The target is the histone-lysine N-methyltransferase NSD-like PHD zinc finger domain-containing protein from the PACMAD clade.

Target sequence: MEGGGGGGESPNGVVIDPVGLRGEDYDFDAELNDVVCALCGDGGDLLCCEGPCLRSFHATRASGHPSGCRSLGFTEAQVEAMQNFICHSCRNRQHRCASCGIRGSSGVGNHPQVFRCNHETCGRFYHASCISAELHPGDPAEAGRCRVRVAAGRPFWCRRPHRPRMGGIFY

Starting minibinder sequence: MDFYEKLSELSRRFRQVMRILILRKPAAEREELLRIYLRKQGLGDEESFQRAWQIFLEYMEWYLRTFGLNPAPYQ

Here is the predicted structure of the unmutated complex.
Amino acid sequence: MEGGGGGGESPNGVVIDPVGLRGEDYDFDAELNDVVCALCGDGGDLLCCEGPCLRSFHATRASGHPSGCRSLGFTEAQVEAMQNFICHSCRNRQHRCASCGIRGSSGVGNHPQVFRCNHETCGRFYHASCISAELHPGDPAEAGRCRVRVAAGRPFWCRRPHRPRMGGIFY
Amino acid sequence: MDFYEKLSELSRRFRQVMRILILRKPAAEREELLRIYLRKQGLGDEESFQRAWQIFLEYMEWYLRTFGLNPAPYQ
């Protein structure tokens, strides 16, 4: 009996159109990916990785130029011809740990070294030891138990801020 | 034709809808949400839904396998 009553109220006084609750106005426009470039931290014209990292990038020098971003180095023609962008990390199943910055393998069945956070909008990967220390600071016994659970593939939820919020409430 | 080549025939918008269904939505809600999306696109008939649903199931299987994700949280 899991009642999913997730009725949110708008906090900013904007008039809510009641028609939006009739099922036909479900909003699929919410951004799934980060709204800032993973290389430079700036926004603008971004290419979204369709893999599970949820990162976005300045794809070309032109898109990165206002921010001084080196970009991914694609040409405009390459981007226009792309069907489905998947970044190098997701393609190779190798991700930087969000805690220590060291890359590790992430694929189930490849003896994974890094594990994906189970928050829906996070996309971060961590070594089991790194996330366990973040979740249990100053408690080596509990961190040790956590590490074993994470290394075994059990879900975890990191404490870092999730991707930047969309809209005018935050930013 | 392998499934990666089939992706080239799908719109970017539809691929985003599928990723949202996989990563953000509980399995129990996905059919109704897909029907809502298709209805907005003028494709609200049952035949269109069954085709899109089959594509989604293939995409989800490909997605989880390709990126090495543990399937349990997504089922």
């Amino acid at each position: 009996m899991e009642g999913g009553g997730g009725g949110g109220e708008s906090p900013n006084g904007v008039v809510i159109d009641p028609v939006g609750l009739r099922g036909e106005d479900y909003d699929f426009d919410a951004e799934l990916n980060d709204v800032v470039c993973a290389l430079c931290g700036d926004g603008g014209d971004l290419l979204c990785c369709e893999g599970p990292c949820l990162r976005s990038f300045h794809a070309t020098r032109a898109s990165g130029h206002p921010s001084g971003c080196r970009s991914l180095g694609f040409t405009e023609a390459q981007v226009e011809a792309m069907q489905n962008f998947i970044c190098h990390s997701c393609r190779n199943r190798q991700h930087r740990c969000a805690s220590c910055g060291i890359r590790g393998s992430s694929g189930v069945g490849n003896h994974p070294q890094v594990f994906r956070c189970n928050h829906e909008t996070c996309g971060r990967f961590y070594h089991a030891s790194c996330i366990s220390a973040e979740l249990h600071p100053g408690d080596p016994a509990e961190a040790g138990r956590c590490r074993v659970r994470v290394a075994a593939g059990r879900p975890f939820w990191c404490r870092r801020p999730h991707r930047p919020r969309m809209g005018g409430i935050f930013y | 034709m392998d499934f990666y080549e089939k992706l080239s025939e799908l719109s970017r918008r539809f691929r985003q809808v599928m990723r949202i269904l996989i990563l953000r939505k509980p399995a129990a809600e996905r059919e109704e949400l897909l029907r809502i999306y298709l209805r907005k696109q003028g494709l609200g008939d049952e035949e269109s839904f069954q085709r899109a649903w089959q594509i989604f199931l293939e995409y989800m299987e490909w997605y989880l396998r390709t990126f090495g994700l543990n399937p349990a949280p997504y089922q």

All structures and binding outcomes below come from computation, and none is an experimental measurement.

## Candidate 1

Binder valine 17 and leucine 33 both change to phenylalanine. The original side chains rest against target Phe28 and Tyr26, respectively. Predicted binding is unchanged relative to the starting design, which remains the incumbent.

The binder repositions, with Phe17 still on target Phe28 and Phe33 finding no stable partner. Binder Gln16 and Arg19 gain contacts around target Asp29, which may offset that loss.

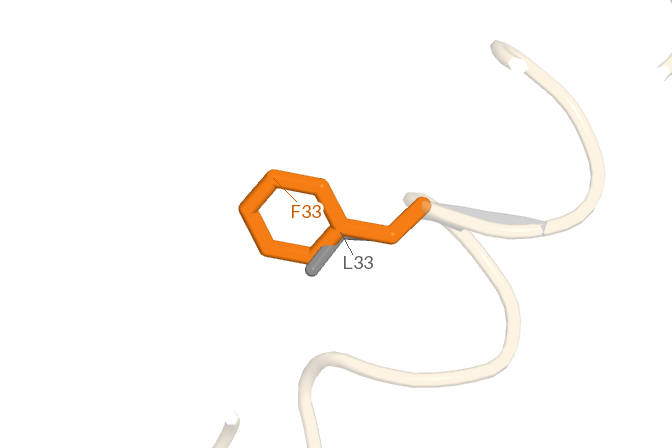
Leucine 33 to phenylalanine, with the old binder overlaid on the new pose and no target residue near enough to draw; close-ups show old side chains in gray, new ones in orange and target residues in blue. Dashes in these pictures mark polar contacts in a single prediction; a bond that most other predictions lack is treated as absent in the text.

## Candidate 2

The binder mutations are arginine 12 to histidine and isoleucine 36 to leucine. Arg12 has no persistent partner, while Ile36 lies against target Gly23 and Tyr26. With both applied, binding is expected to stay flat, and the incumbent is kept.

In an altered pose, His12 grazes target Glu50 and Leu36 disengages. A new hydrogen bond from binder Asn70 to the backbone of target Gly153 may compensate.

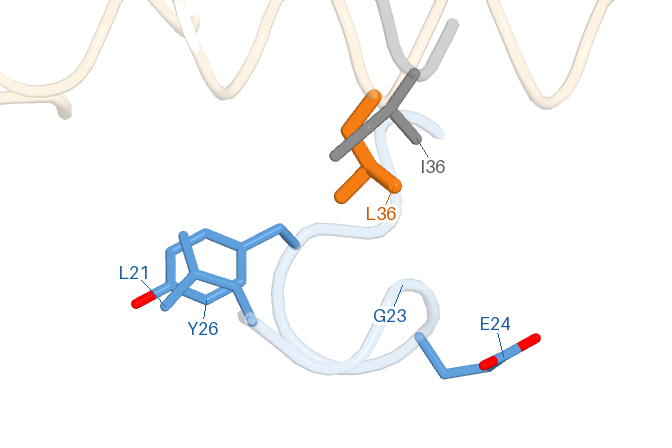
Isoleucine 36 to leucine, with target Leu21, Gly23, Glu24 and Tyr26.

## Candidate 3

In binder helix 2, arginine 19 changes to tyrosine and leucine 23 to valine. Arg19 contacts target Leu32 and Glu50 and hydrogen-bonds to Asn33; Leu23 only brushes target Leu54, Arg116 and Glu120. Modelled affinity turns out far lower, and the pair is rejected.

Tyr19 bonds to the target's Cys49 backbone and lies against Glu50 and Leu54, the last of which Val23 also touches. Binder Arg15 loses its salt bridge to target Glu50. Weaker charge pairing at this acidic site is a plausible cause, though the mutations are not separated.

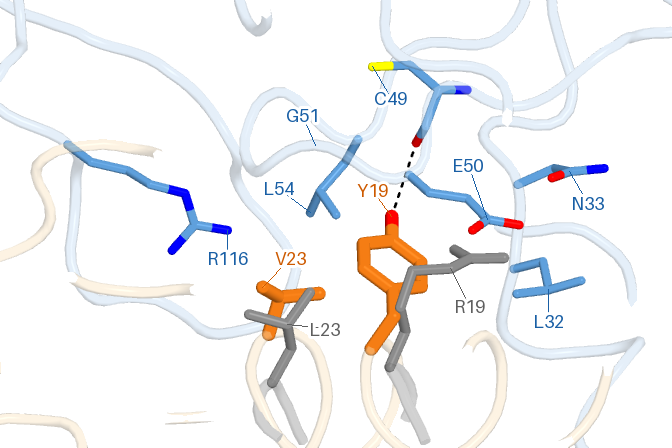
Arginine 19 to tyrosine and leucine 23 to valine, with target Leu32, Asn33, Cys49, Glu50, Leu54 and Arg116.

## Candidate 4

Binder leucine 23 changes to phenylalanine and alanine 28 to serine. Leu23 sits at the edge of contact with target Leu54, Arg116 and Glu120, and Ala28, in helix 3, has no partner. The variant's predicted affinity increases, and it becomes the incumbent.

The binder resettles with Phe23 against target Leu32, Pro52 and Arg116, and binder Gln16 engages target Phe28. Ser28 stays unengaged. The larger ring probably fills space that leucine barely reaches, although a contribution from serine cannot be excluded.

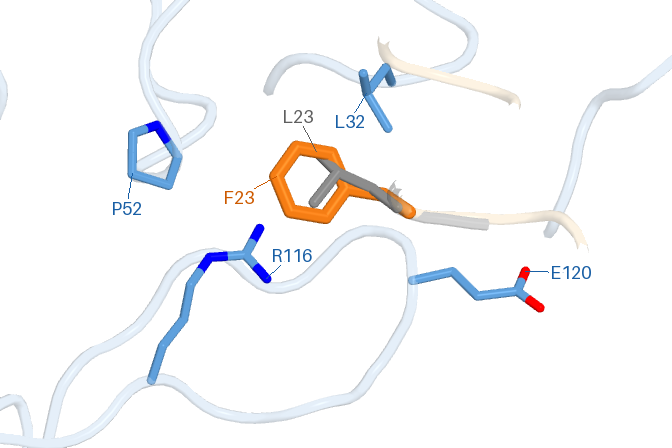
Leucine 23 to phenylalanine, with the old binder overlaid on the new pose, beside target Leu32, Pro52, Arg116 and Glu120.

## Candidate 5

This candidate changes binder arginine 13 to asparagine and arginine 51 to glutamate. Arg13 lies against target Glu24, Phe28 and Ile169, while Arg51 just reaches target Pro11. The computed binding call is unchanged, and the incumbent stands.

Neither replacement holds a contact. The binder moves, and its Gln16 and Arg19 form hydrogen bonds to the target's Ala30 backbone and Asn33, suggesting that neighbors can make up for the lost arginines.

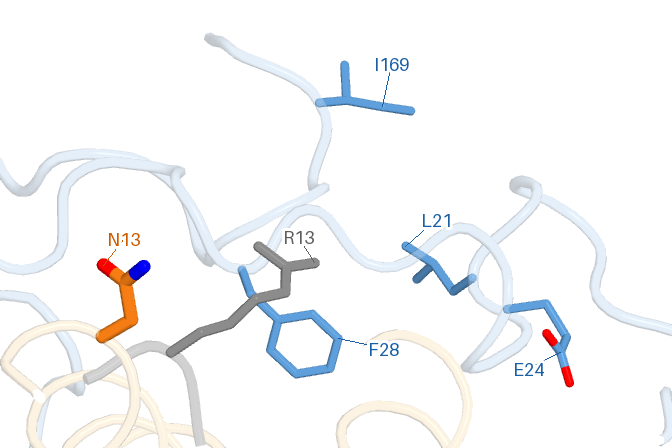
Arginine 13 to asparagine, with target Leu21, Glu24, Phe28 and Ile169.

## Candidate 6

Binder aspartate 45 changes to arginine and phenylalanine 67 to methionine. Asp45 is an unengaged loop residue, whereas Phe67, in helix 4, nestles among target Gly51, Pro52, Ile86 and Cys90. If both are applied, binding is predicted to go down, so neither is kept.

The pose changes, Arg45 finds no partner, and Met67 retains only target Pro52 and Ile86. A flexible chain likely covers this nonpolar patch less fully than a flat ring.

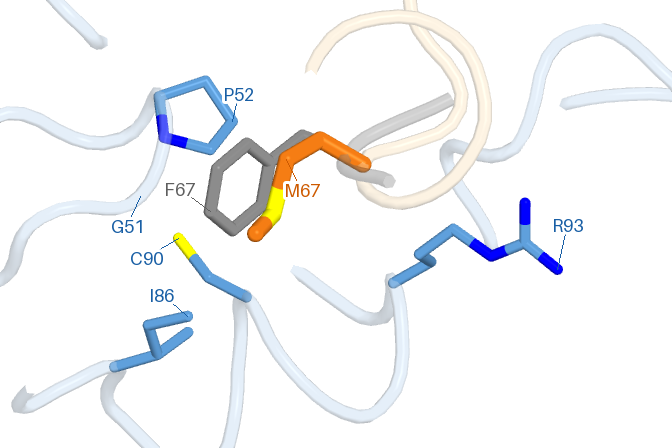
Phenylalanine 67 to methionine, with target Gly51, Pro52, Ile86, Cys90 and Arg93.

## Candidate 7

In the binder loop after helix 2, arginine 24 changes to alanine and lysine 25 to aspartate. Arg24 contacts target Leu32, bonds to the Glu31 backbone and forms a salt bridge with Glu120. Lys25 touches target Phe170, and both sit near target Arg165, which shares their charge. Expected affinity turns out higher, making this the incumbent.

In the new pose, Ala24 only skims target Glu120. Asp25 hydrogen-bonds to target Trp157 and, through its backbone, to Glu120. Relief of repulsion and the new bonds may outweigh the lost salt bridge, but the credit belongs to the pair.

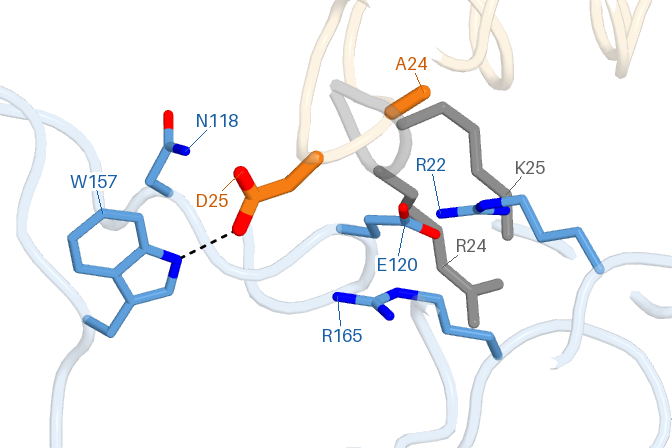
Lysine 25 to aspartate and arginine 24 to alanine, with the old binder overlaid on the new pose, beside target Arg22, Asn118, Glu120, Trp157 and Arg165.

## Candidate 8

The binder mutations are arginine 19 to alanine and phenylalanine 67 to leucine. Arg19 forms a salt bridge with target Glu50, and Phe67 covers target Gly51, Pro52, Ile86 and Cys90. The variant's modelled affinity decreases sharply, and the incumbent is retained.

The binder shifts, leaving Ala19 in marginal contact with target Leu32 and Leu67 touching only target Pro52. Removing a charge pair and shrinking a hydrophobic anchor together probably explains the size of the drop.

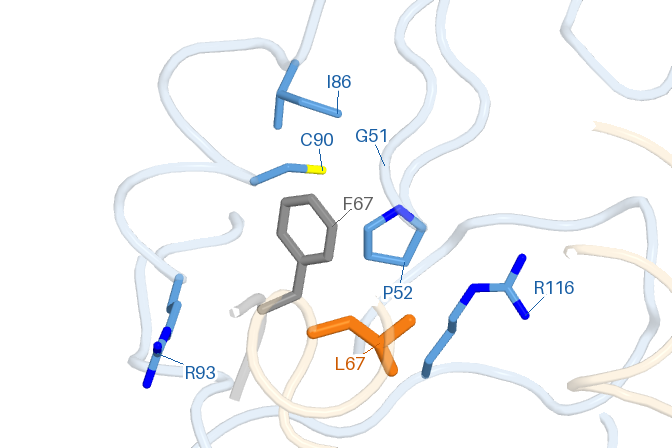
Phenylalanine 67 to leucine, with target Gly51, Pro52, Ile86, Cys90, Arg93 and Arg116.

## Candidate 9

Binder glutamine 16 changes to asparagine and leucine 33 to glutamate. Gln16 hydrogen-bonds to the target backbone at Phe28, Ala30 and Leu32, while Leu33 rests on target Arg22 and Tyr26. Predicted binding is weakened relative to the incumbent, and both are discarded.

Asn16 still touches target Leu32 but makes none of those bonds, perhaps because it is one carbon shorter. Glu33 pairs with target Arg165 and contacts Phe170 in a rearranged interface, which apparently does not repay the losses.

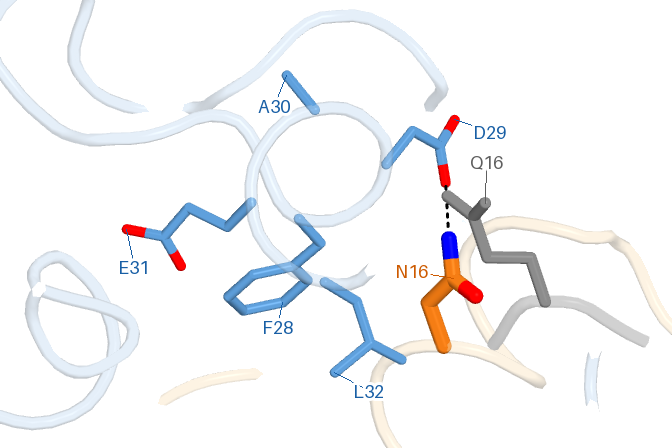
Glutamine 16 to asparagine, with target Phe28, Asp29, Ala30, Glu31 and Leu32.

## Candidate 10

Binder phenylalanine 23 changes to glutamine and tyrosine 63 to glutamate. Phe23 lies on target Pro52 and Arg116. Tyr63 covers target Glu50, Gly51 and Pro52 and bonds to the backbone of the first two. With these mutations, binding is expected to fall steeply, and the incumbent stays.

Gln23 hydrogen-bonds to target Arg116 and Asn118, while Glu63 loses contact. Two rings have left target Pro52, and polar bonds seem a poor substitute. Target Glu50 may also repel the new glutamate.

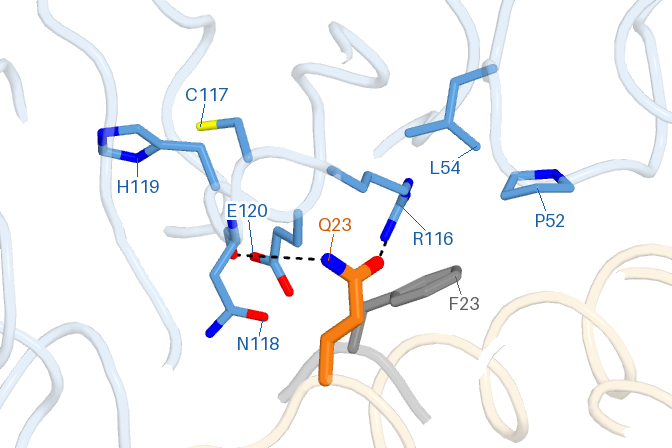
Phenylalanine 23 to glutamine, with target Pro52, Leu54, Arg116, Asn118 and Glu120.

## Candidate 11

This candidate changes binder glutamate 29 to aspartate and threonine 66 to serine. Glu29 lightly touches target Val19, Gly20 and Arg22, and the Thr66 backbone bonds to target Arg93. Computed affinity turns out unchanged, so neither is adopted.

Asp29 falls out of contact, while Ser66 keeps the backbone bond. The tolerance plausibly reflects how little either original side chain contributes.

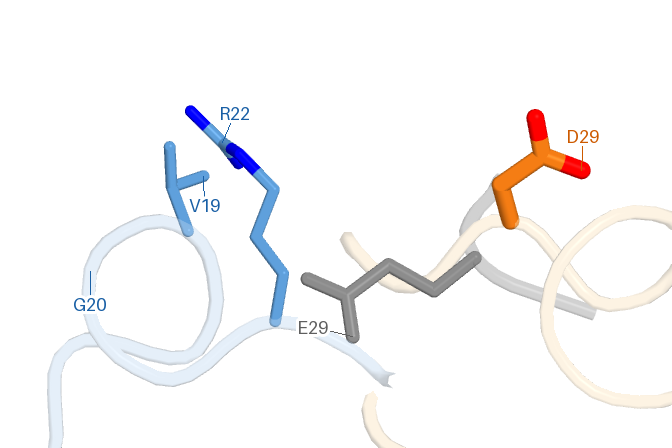
Glutamate 29 to aspartate, with target Val19, Gly20 and Arg22.

## Candidate 12

Binder alanine 24 changes to glutamine and isoleucine 36 to valine. Ala24 grazes target Glu120, and Ile36 contacts target Gly23, Glu24 and Phe28. The variant's predicted affinity is maintained, and the incumbent is kept.

Gln24 remains peripheral, skimming target Tyr26 and Glu120. Val36 keeps target Gly23 and Glu24 but no longer reaches Phe28, so the extra carbon of isoleucine appears dispensable.

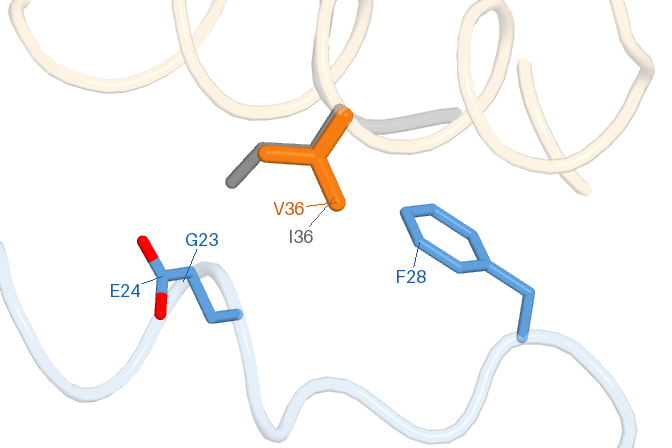
Isoleucine 36 to valine, with target Gly23, Glu24 and Phe28.

## Candidate 13

The binder mutations are arginine 13 to lysine and phenylalanine 67 to histidine. Arg13 pairs with target Asp29, and Phe67 occupies the target patch of Gly51, Pro52, Ile86 and Cys90. Modelled binding is weakened relative to the incumbent, and the candidate is dropped.

Lys13 preserves the salt bridge and adds contact with target Phe28. His67 keeps only target Pro52 and Ile86. The smaller, more polar ring is the likelier cause, consistent with the methionine and leucine variants.

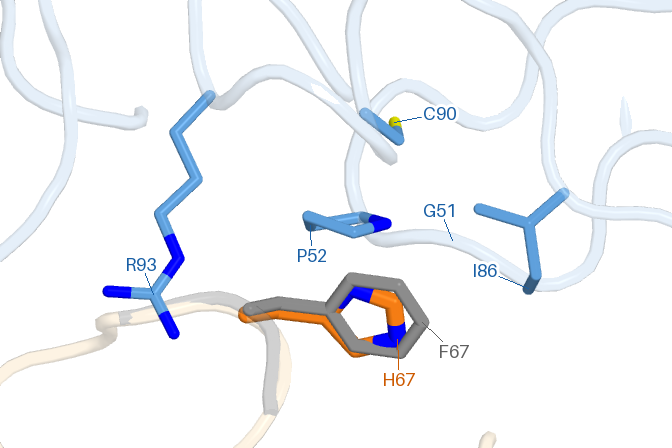
Phenylalanine 67 to histidine, with target Gly51, Pro52, Ile86, Cys90 and Arg93.

## Candidate 14

Binder phenylalanine 23 changes to aspartate and glutamate 29 to asparagine. Phe23 rests on target Pro52 and Arg116, while Glu29 sits at the fringe of target Val19, Gly20 and Arg22. If both are applied, binding is predicted to go down, and the incumbent stands.

Asp23 forms a salt bridge with target Arg116 and touches Glu120 but leaves Pro52. Asn29 has no partner. As with glutamine at position 23, a polar interaction seems unable to replace the ring's packing.

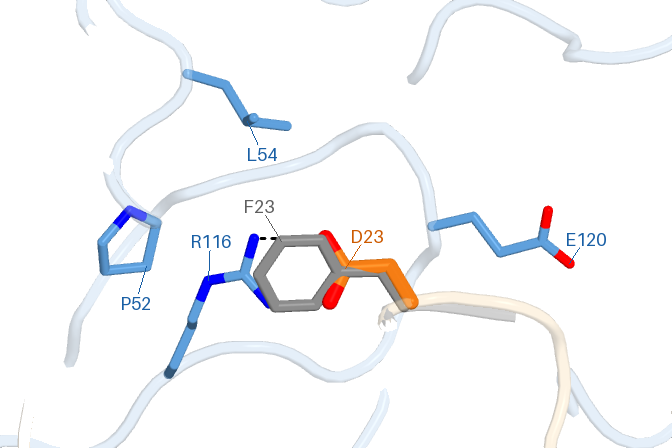
Phenylalanine 23 to aspartate, with target Pro52, Leu54, Arg116 and Glu120.

## Candidate 15

Binder tyrosine 4 changes to lysine and proline 73 to alanine. Tyr4, in helix 1, has no lasting target contact; Pro73, in the C-terminal tail, leans on target Pro155. Expected affinity turns out higher, and this candidate becomes the incumbent.

Lys4 is likewise unengaged. The Ala73 backbone hydrogen-bonds to target Asn118, and binder Tyr74 bonds to target Arg116. Replacing proline frees a backbone amide and loosens the tail, which may permit these bonds, though the mutation is not tested alone.

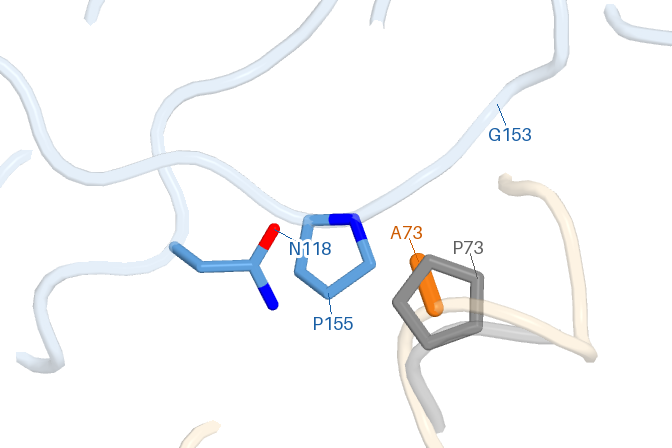
Proline 73 to alanine, with target Asn118, Gly153 and Pro155.

## Candidate 16

Binder aspartate 25 changes to histidine and glutamate 29 to aspartate. Asp25 contacts and hydrogen-bonds to target Glu120 and Trp157. Glu29 now pairs with target Arg22 but lies near the like-charged Glu120. The variant's computed affinity is maintained, and neither is carried forward.

His25 keeps both contacts and the backbone bond, losing only the hydrogen bond to target Trp157, so an acid seems unnecessary here. Asp29 gives up an attraction and a repulsion that may roughly cancel.

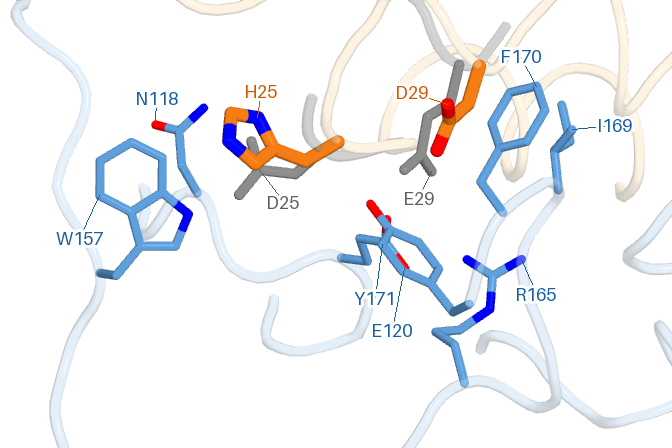
Aspartate 25 to histidine and glutamate 29 to aspartate, with target Asn118, Glu120, Trp157, Arg165 and Phe170.

## Candidate 17

This candidate changes binder tyrosine 37 to tryptophan and threonine 66 to valine. Tyr37 lies against target Phe28, and the Thr66 backbone bonds to target Arg93. The predicted binding call is unchanged, and the incumbent remains.

Both replacements preserve these interactions, which likely explains the tolerance. Binder Arg19 trades its salt bridge with target Glu50 for contacts with Leu32 and Asn33, at no evident cost.

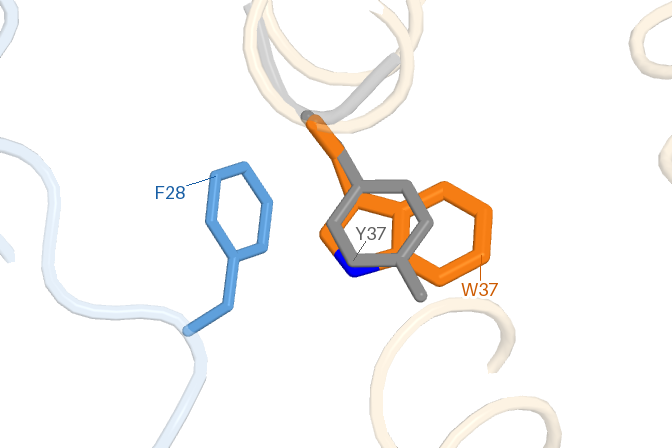
Tyrosine 37 to tryptophan, with the old binder overlaid on the new pose, beside target Phe28.

## Candidate 18

Binder leucine 33 changes to tyrosine and tyrosine 63 to phenylalanine. Leu33 contacts target Tyr26 and Phe28. Tyr63 covers target Glu50, Gly51 and Pro52, with hydrogen bonds to the backbone there. With both applied, binding is expected to stay flat, and the incumbent is kept.

The binder reorients, and Tyr33 bonds to target Arg165 and touches Gly167 and Phe170. Phe63 loses the hydrogen bonds but stays on target Gly51 and Pro52. Set beside the glutamate variant, this suggests that the ring matters more than its hydroxyl.

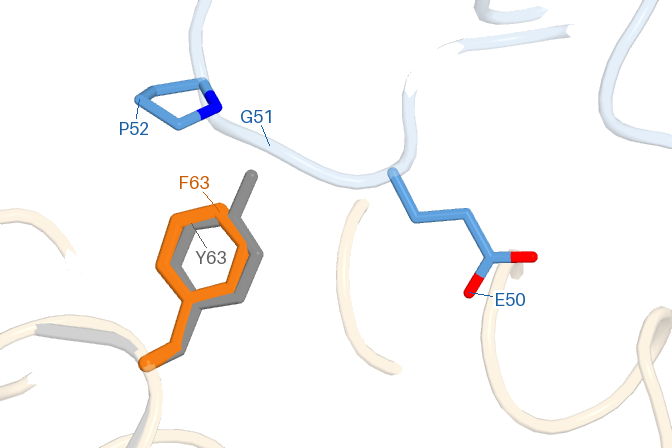
Tyrosine 63 to phenylalanine, with the old binder overlaid on the new pose, beside target Glu50, Gly51 and Pro52.

## Final design and target preferences

Candidate 15 is the best overall, with a confidently modelled interface and far stronger predicted binding than the start. It carries tyrosine 4 to lysine, leucine 23 to phenylalanine, arginine 24 to alanine, lysine 25 to aspartate, alanine 28 to serine and proline 73 to alanine.

Final sequence: MDFKEKLSELSRRFRQVMRILIFADPASEREELLRIYLRKQGLGDEESFQRAWQIFLEYMEWYLRTFGLNPAAYQ

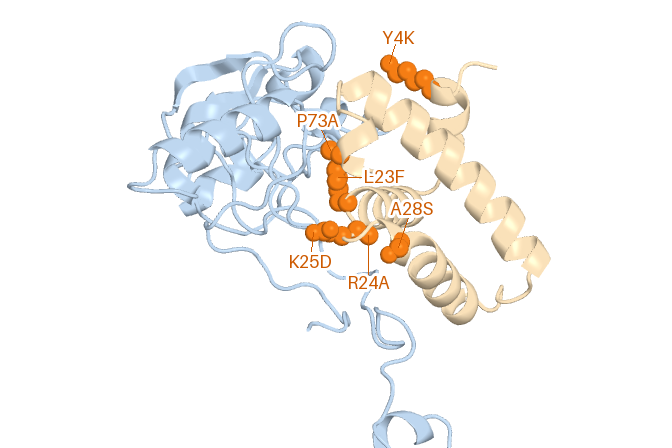
The final complex, with the target in pale blue, the binder in pale orange and side chains that differ from the start as orange spheres.

Because every candidate pairs two mutations, preferences at single positions are inferences. The predictions favor three binder rings around target Pro52: phenylalanine at 23, which also reaches target Leu54 and Arg116; tyrosine or phenylalanine at 63; and phenylalanine at 67, extending to target Ile86 and Cys90. They also favor arginine at binder position 19, near target Glu50, and glutamine at 16 to reach the target backbone at Phe28 and Ala30.

Binder positions 17, 20, 33, 36 and 37 supply hydrophobic contact around target Tyr26 and Phe28, and those tested accept other hydrophobic or aromatic side chains. Binder positions 25, 66 and 73 offer backbone hydrogen bonds to target Glu120, Arg93 and Asn118, respectively, with aspartate or histidine suiting 25 and alanine suiting 73.

The predictions argue against two positive charges at binder positions 24 and 25, replacing Arg19, and shortening Gln16 alongside an acid at 33. Most consistently, they disfavor exchanging the rings around target Pro52 for smaller or polar side chains, even when the replacement gains a hydrogen bond or salt bridge.